Antibody substitutions against a Nif11 domain-containing protein

A helical arginine is the most distinctive residue of this site on the Nif11 domain-containing protein from Synechococcus elongatus. Both chains of the starting antibody Fv reach it, placing a glutamate, a tyrosine and another arginine around its positive charge. All structures and outcomes here come from computation, and none has been measured in an experiment.

Target sequence: MSQEQECRFVERVLNARLRQVGQQISAAEVESLLALSEIQRLIQMGYQFCDRLQQFASSQQRPPLDCLGEVALSCGMPADLGIAAYETLTAPRPHSIP

Starting Fv: VH: QVQLVQSGAEVKKPGASVKVSCKGSGYTFTSSNMHWVRQAPGQRLEWIGEIFPFKGITYYNQKFKGRVTLTVDISASTAYMELSSLRSEDTAVYYCAREELGFGSNYYLDVWGQGTLVTVSS VL: DVVMTQSPLSLPVTPGEPASISCRSSQSVVNLLGNDLLNWYLQKPGQSPQLLIYGASNRASGVPDRFSGSGSGTDFTLKISRVEAEDVGVYYCMQSKHLPRTFGQGTKVEIK

Binder residues carry the prefix H: for the heavy chain or L: for the light chain, and target residues have no prefix. Numbering runs sequentially along each chain. Each round is compared with the parent sequence, meaning the best design up to that point.

Round 1 combines H:Glu50Met, H:Phe52Tyr and H:Phe103Pro, and the variant is predicted to bind far worse. In CDR-H3, the ring of H:Phe103 rests against Cys75, whereas proline only grazes Cys75 and Gly76. H:Tyr52 keeps the contact with Gln44, and neither residue at H:50 steadily touches the target. Losing the ring and constraining the loop is a plausible cause, though the three effects cannot be separated.

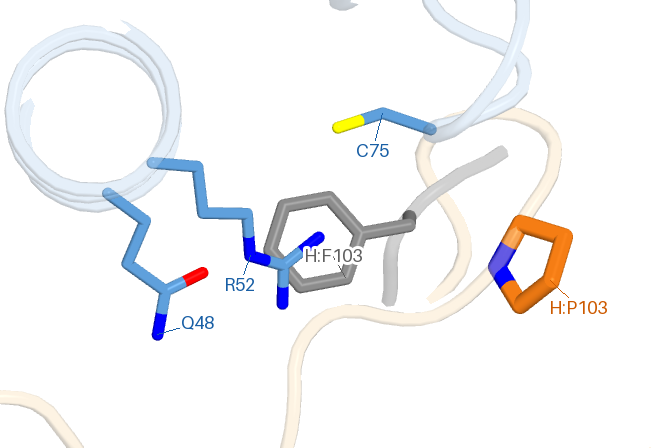
H:Phe103Pro near Gln48, Arg52 and Cys75, with the old side chain gray, the new one orange and target residues blue. Only one of the repeated predictions is pictured each time, with dashes for its possible hydrogen bonds; the discussion ignores those that don't recur across predictions.

Round 2 makes H:Tyr59Thr alone, which is expected to give a much weaker binder. This CDR-H2 tyrosine lies across Ala35, Leu36 and Ser37 and hydrogen-bonds to the Ala35 backbone. Threonine also has a hydroxyl but seems too short to reach, and makes no lasting contact. Hydrogen bonds from H:Lys55 to Gln40 and from the L:Ser96 backbone to Arg41 disappear too.

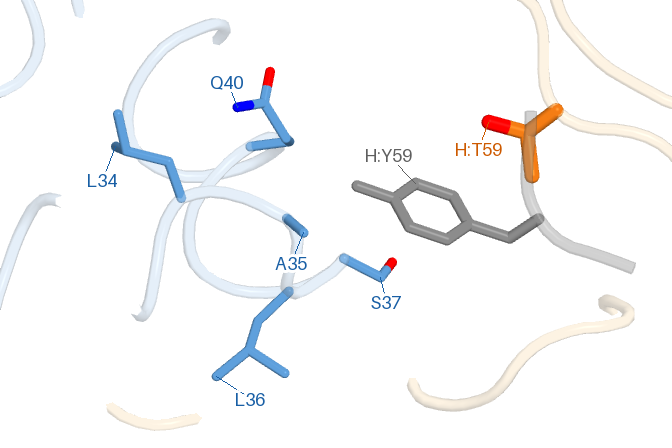
H:Tyr59Thr beside Ala35, Leu36, Ser37 and Gln40.

In round 3, L:Ser96Gln in CDR-L3 is predicted to be tolerated, with no gain. The backbone hydrogen bond to Arg41 goes, as do those from H:Tyr59 to Ala35 and L:Arg101 to Ser37, while L:Leu33 picks up Leu42. The contacts do not readily explain why these losses cost so little. The starting design remains the parent sequence.

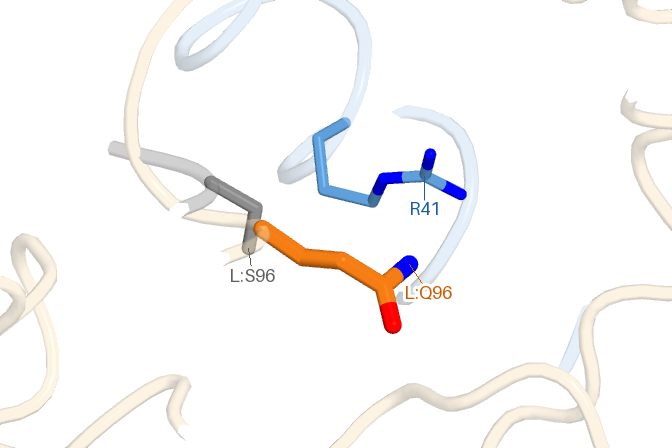
L:Ser96Gln with Arg41.

Round 4 introduces H:Gly102Asp in CDR-H3, and the design is predicted to bind better. Glycine makes no steady contact and aspartate only brushes Met45, so the benefit is probably indirect. Neighboring H:Phe103 gains Gln48, and H:Phe52 shifts from Gln44 to Gln40 and Arg41, although L:Leu99 loosens from Ser37. Replacing a flexible glycine may settle the loop. This variant becomes the parent sequence.

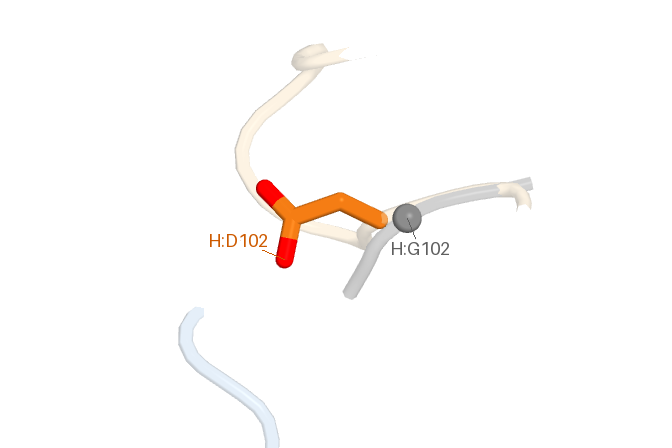
H:Gly102Asp, with no target residue close enough to be drawn.

Together, H:Tyr107Gln, L:Leu32Val and L:Ser96Tyr in round 5 are predicted to be damaging. In CDR-L1, L:Leu32 sits against Leu14 and Glu38 and hydrogen-bonds to Glu38 through its backbone, while valine here only skims them. H:Gln107 still meets Arg41 but lacks a broad aromatic face, and L:96 has no steady contact before or after. No single substitution can take the blame.

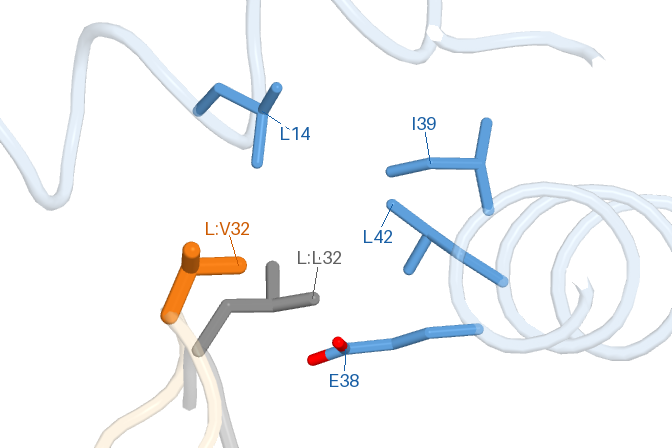
L:Leu32Val among Leu14, Glu38, Ile39 and Leu42.

Round 6 tries L:Arg101Lys, which is expected to bind about as well as the parent sequence and is not kept. Lysine gives up the hydrogen bond to Ser37 but retains a positive charge near Arg41. New contacts from H:Tyr59 to the Ser37 backbone and from H:Phe54 to Gln44 may compensate.

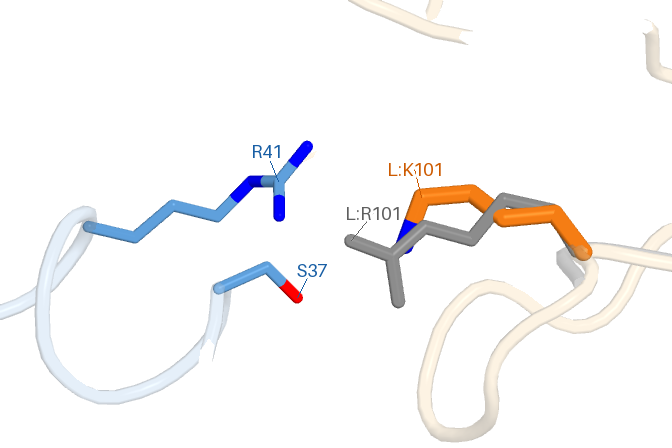
L:Arg101Lys beside Ser37 and Arg41.

Round 7 brings H:Phe52Leu, H:Ser105Gly and L:Arg101Tyr, and the result is expected to be a stronger binder. L:Tyr101 hydrogen-bonds to both Ser37 and Arg41 and removes the like charge. H:Leu52 touches Gln40 and Arg41 more lightly than the ring it replaces, and H:105 still only grazes Met45. Around them, H:Phe54 gains Gln44, H:Leu101 gains Arg41 and H:Tyr59 bonds to the Ser37 backbone, while L:Leu33 leaves Arg17. All three substitutions enter the parent sequence, their separate contributions unknown.

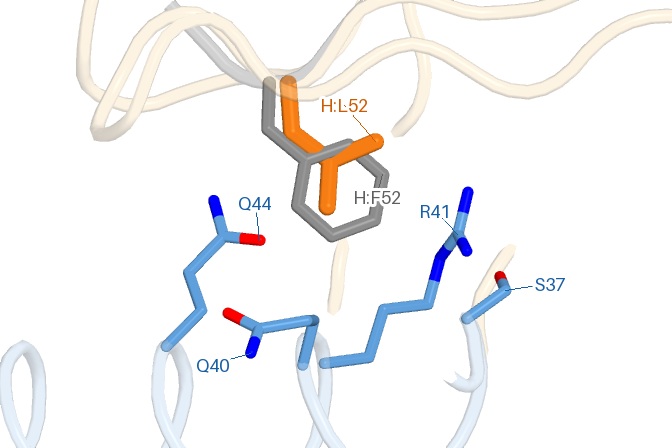
H:Phe52Leu facing Ser37, Gln40, Arg41 and Gln44.

Round 8 reverses one of them with L:Tyr101Arg, and this is predicted to be advantageous. Arginine keeps the Ser37 hydrogen bond, loses the one to Arg41 and restores the like charge, so its target contacts do not explain the gain. Perhaps acidic binder residues around Arg41 favor a second positive charge. The previous improvement therefore appears to come from one or both heavy-chain substitutions. The parent sequence keeps those and takes back the arginine.

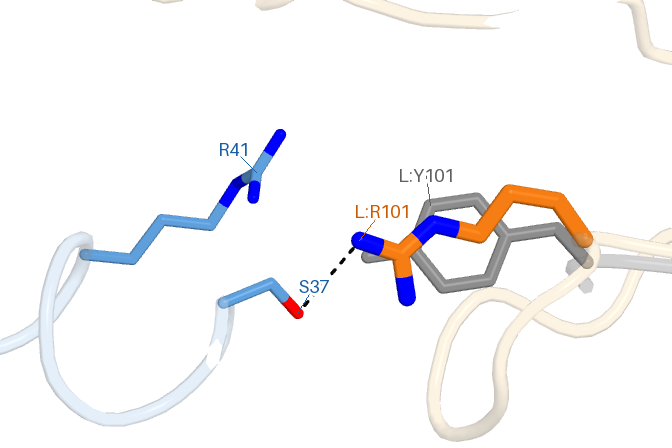
L:Tyr101Arg with Ser37 and Arg41.

With L:Lys97Arg in round 9, predicted binding is essentially unchanged. Both side chains form a salt bridge from CDR-L3 to Glu38, suggesting that either shape of positive group serves. The lysine stays.

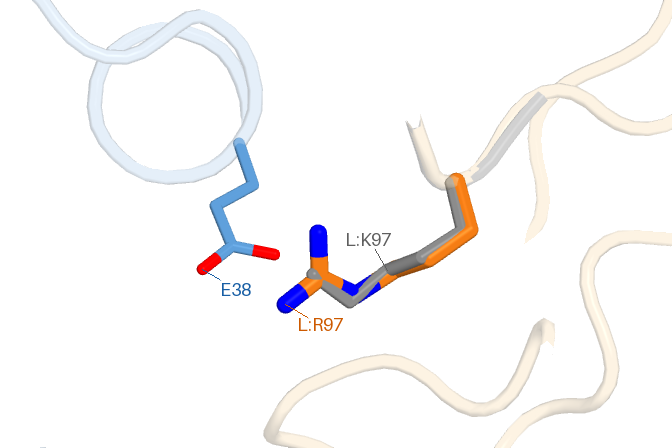
L:Lys97Arg opposite Glu38.

Round 10 tests H:Leu101Phe, which is predicted to be tolerated but is not carried forward. Leucine lies against Arg41, Gln44 and Met45. Phenylalanine keeps the latter two and trades Arg41 for Gln48, farther along the helix, while H:Phe103 gains Met45. This surface seems to accept either hydrophobic side chain.

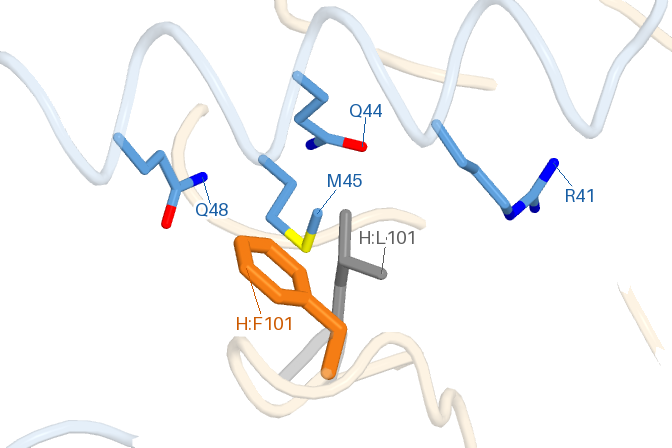
H:Leu101Phe along Arg41, Gln44, Met45 and Gln48.

In round 11, H:Asn33Asp, H:Lys55Arg and L:Lys97Arg yield what is expected to be a weaker binder. H:Asp33 keeps the hydrogen bond to Gln44 and adds a salt bridge to Arg41. H:Arg55 preserves the links to Glu6 and Gln40, and L:Arg97 the link to Glu38. Only the contact between H:Phe54 and Gln44 is lost, which explains little. Since L:Lys97Arg is neutral alone, suspicion falls on the heavy-chain pair. Burying a new charge, for example, can cost more than a salt bridge repays.

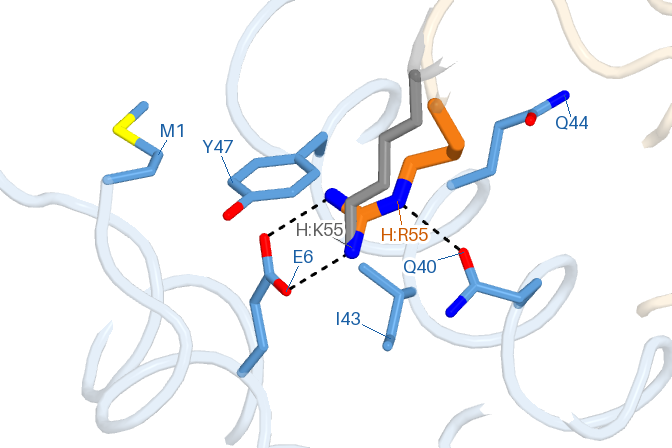
H:Lys55Arg near Glu6, Gln40, Ile43, Gln44 and Tyr47.

Round 12 joins H:Phe103Arg, H:Gly105Val and L:Leu99Phe, a set predicted to be severely damaging. In the parent sequence, H:Phe103 nestles among Gln48, Phe49, Arg52, Cys75 and Met77. Arginine makes only glancing contact with Cys75, Gly76 and Met77, and its charge probably suits neither the nonpolar patch nor Arg52. H:Val105 reaches Pro78 and L:Phe99 presses on Ser37, but these additions do not rescue the variant and could bring strain of their own.

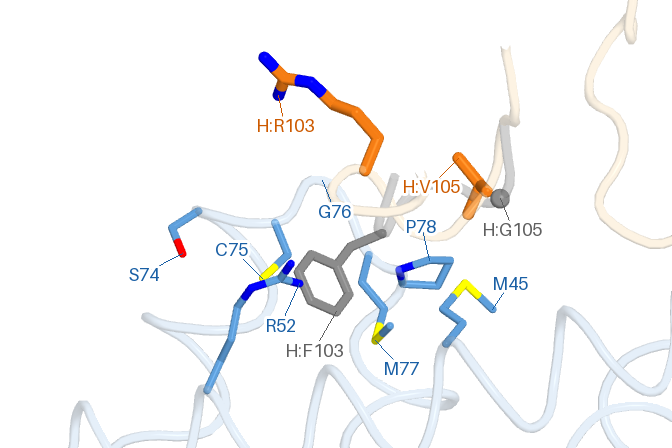
H:Phe103Arg and H:Gly105Val with Met45, Arg52, Cys75, Met77 and Pro78.

Round 13 takes L:Leu32Val by itself, and the variant is predicted to bind about equally well. This time valine retains the contacts with Leu14 and Glu38, including the backbone hydrogen bond, and L:Leu33 gains Leu42. The loss in round 5 may thus owe more to the accompanying substitutions, although the parent sequence differs. Leucine is retained.

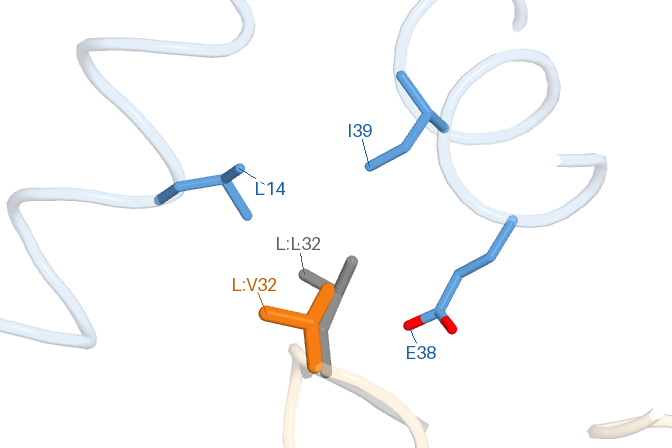
L:Leu32Val beside Leu14, Glu38 and Ile39.

Round 14 applies H:Leu52Val, H:Tyr107Trp and L:Arg101Tyr, and the design is predicted to bind worse. H:Val52 loses even the light touch of leucine, H:Trp107 covers Glu38 as well as Arg41, and L:Tyr101 bonds to Arg41 but not Ser37. H:Phe54 also loses Gln44, and H:Tyr59 its bond to the Ser37 backbone. Round 8 suggests that tyrosine at L:101 accounts for some of the cost.

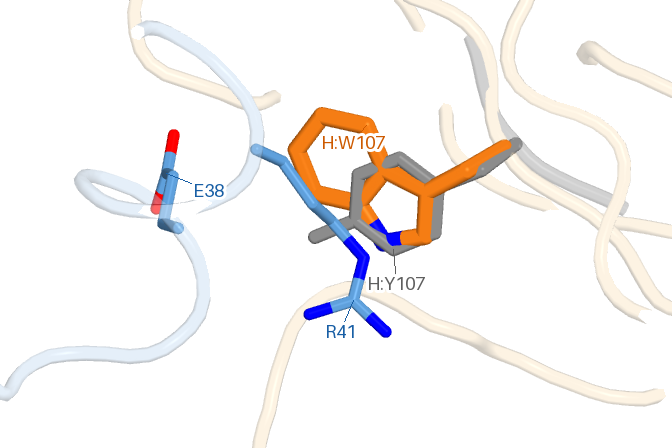
H:Tyr107Trp next to Glu38 and Arg41.

The round 15 combination of H:Asp102Val, H:Tyr107Pro and L:Arg101Pro is predicted to be damaging. H:Val102 brushes Met45 as aspartate does, and H:Pro107 still meets Arg41. L:Pro101, however, loses the Ser37 hydrogen bond, and H:Leu101 slides from Arg41 to Gln48. Proline restricts the backbone, so altered loop shapes may contribute.

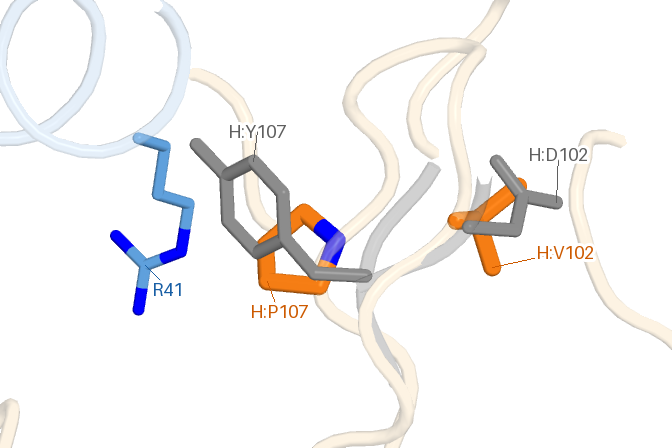
H:Tyr107Pro and H:Asp102Val with Arg41.

Round 16 shortens an acidic side chain through H:Glu50Asp, which is expected to leave binding much the same. In this parent sequence H:Glu50 forms a salt bridge with Arg41, and aspartate maintains it, perhaps because the long arginine side chain can adjust. Glutamate stays in place.

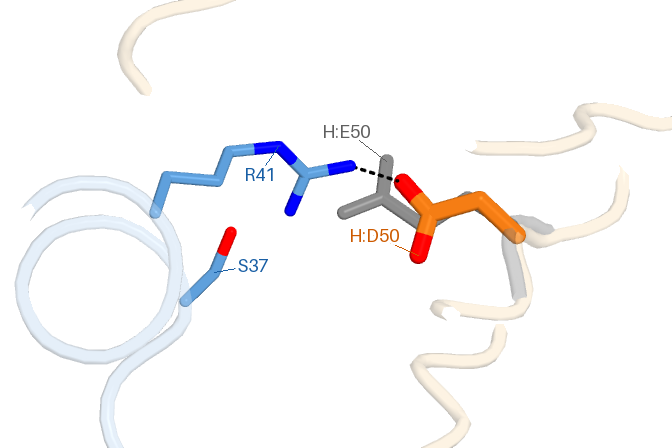
H:Glu50Asp near Ser37 and Arg41.

Round 17 makes H:His35Asn, H:Tyr59Lys and L:Arg101Met, and the expected result is a weaker binder. H:Lys59 still hydrogen-bonds to the Ala35 backbone, but loses the Ser37 bond and the ring's coverage of Ala35 through Ser37. L:Met101 also gives up its bond to Ser37, and H:Asn35 loses a faint contact with Arg41. New Ser37 contacts from H:Glu50 and L:Leu99 apparently do not make up the difference. The outcome agrees with round 2, though the causes are mixed here.

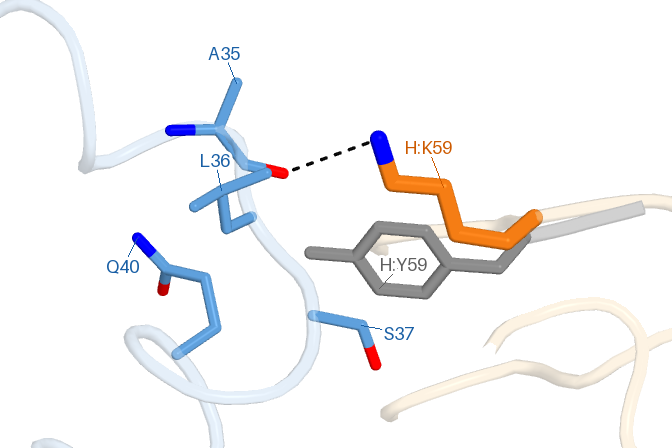
H:Tyr59Lys beside Ala35, Leu36, Ser37 and Gln40.

The best design overall comes from round 8. It differs from the start by H:Phe52Leu, H:Gly102Asp and H:Ser105Gly, and is predicted to bind far better, with a confidently modelled interface.

Final Fv: VH: QVQLVQSGAEVKKPGASVKVSCKGSGYTFTSSNMHWVRQAPGQRLEWIGEILPFKGITYYNQKFKGRVTLTVDISASTAYMELSSLRSEDTAVYYCAREELDFGGNYYLDVWGQGTLVTVSS VL: DVVMTQSPLSLPVTPGEPASISCRSSQSVVNLLGNDLLNWYLQKPGQSPQLLIYGASNRASGVPDRFSGSGSGTDFTLKISRVEAEDVGVYYCMQSKHLPRTFGQGTKVEIK

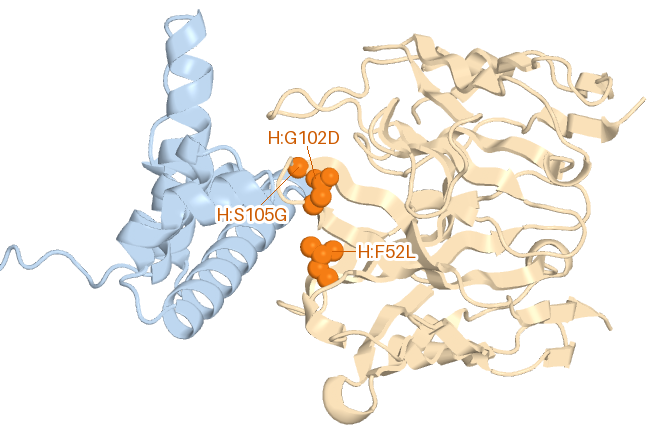
The whole final complex, with the target pale blue, the binder pale orange and the side chains that differ from the start as orange spheres.

The predictions favor a binder that surrounds Arg41 with acidic side chains at H:50 and H:99, and covers its helix with H:Tyr107 and a leucine or phenylalanine at H:101. They also favor tyrosine at H:59 over Ala35 through Ser37 and, judging from combined substitutions, phenylalanine at H:103 in the patch around Phe49, Cys75 and Met77. Positive charges at H:55 and L:97 pair with Glu6 and Glu38, H:Asn33 bonds to Gln44, and aliphatic residues at L:32 and L:33 cover Leu14, Met45 and Leu81. At L:101, arginine or lysine suits the site despite the nearby Arg41.

Aspartate at H:102, and leucine at H:52 together with glycine at H:105, are favored even though they hardly meet the target, probably because they let their neighbors fit better. The predictions argue against removing the rings at H:59 and H:103 and, less certainly, against prolines in the contacting CDR3 positions or an uncharged residue at L:101. An extra hydrogen bond or salt bridge to Arg41 is not in itself a sign of better predicted binding.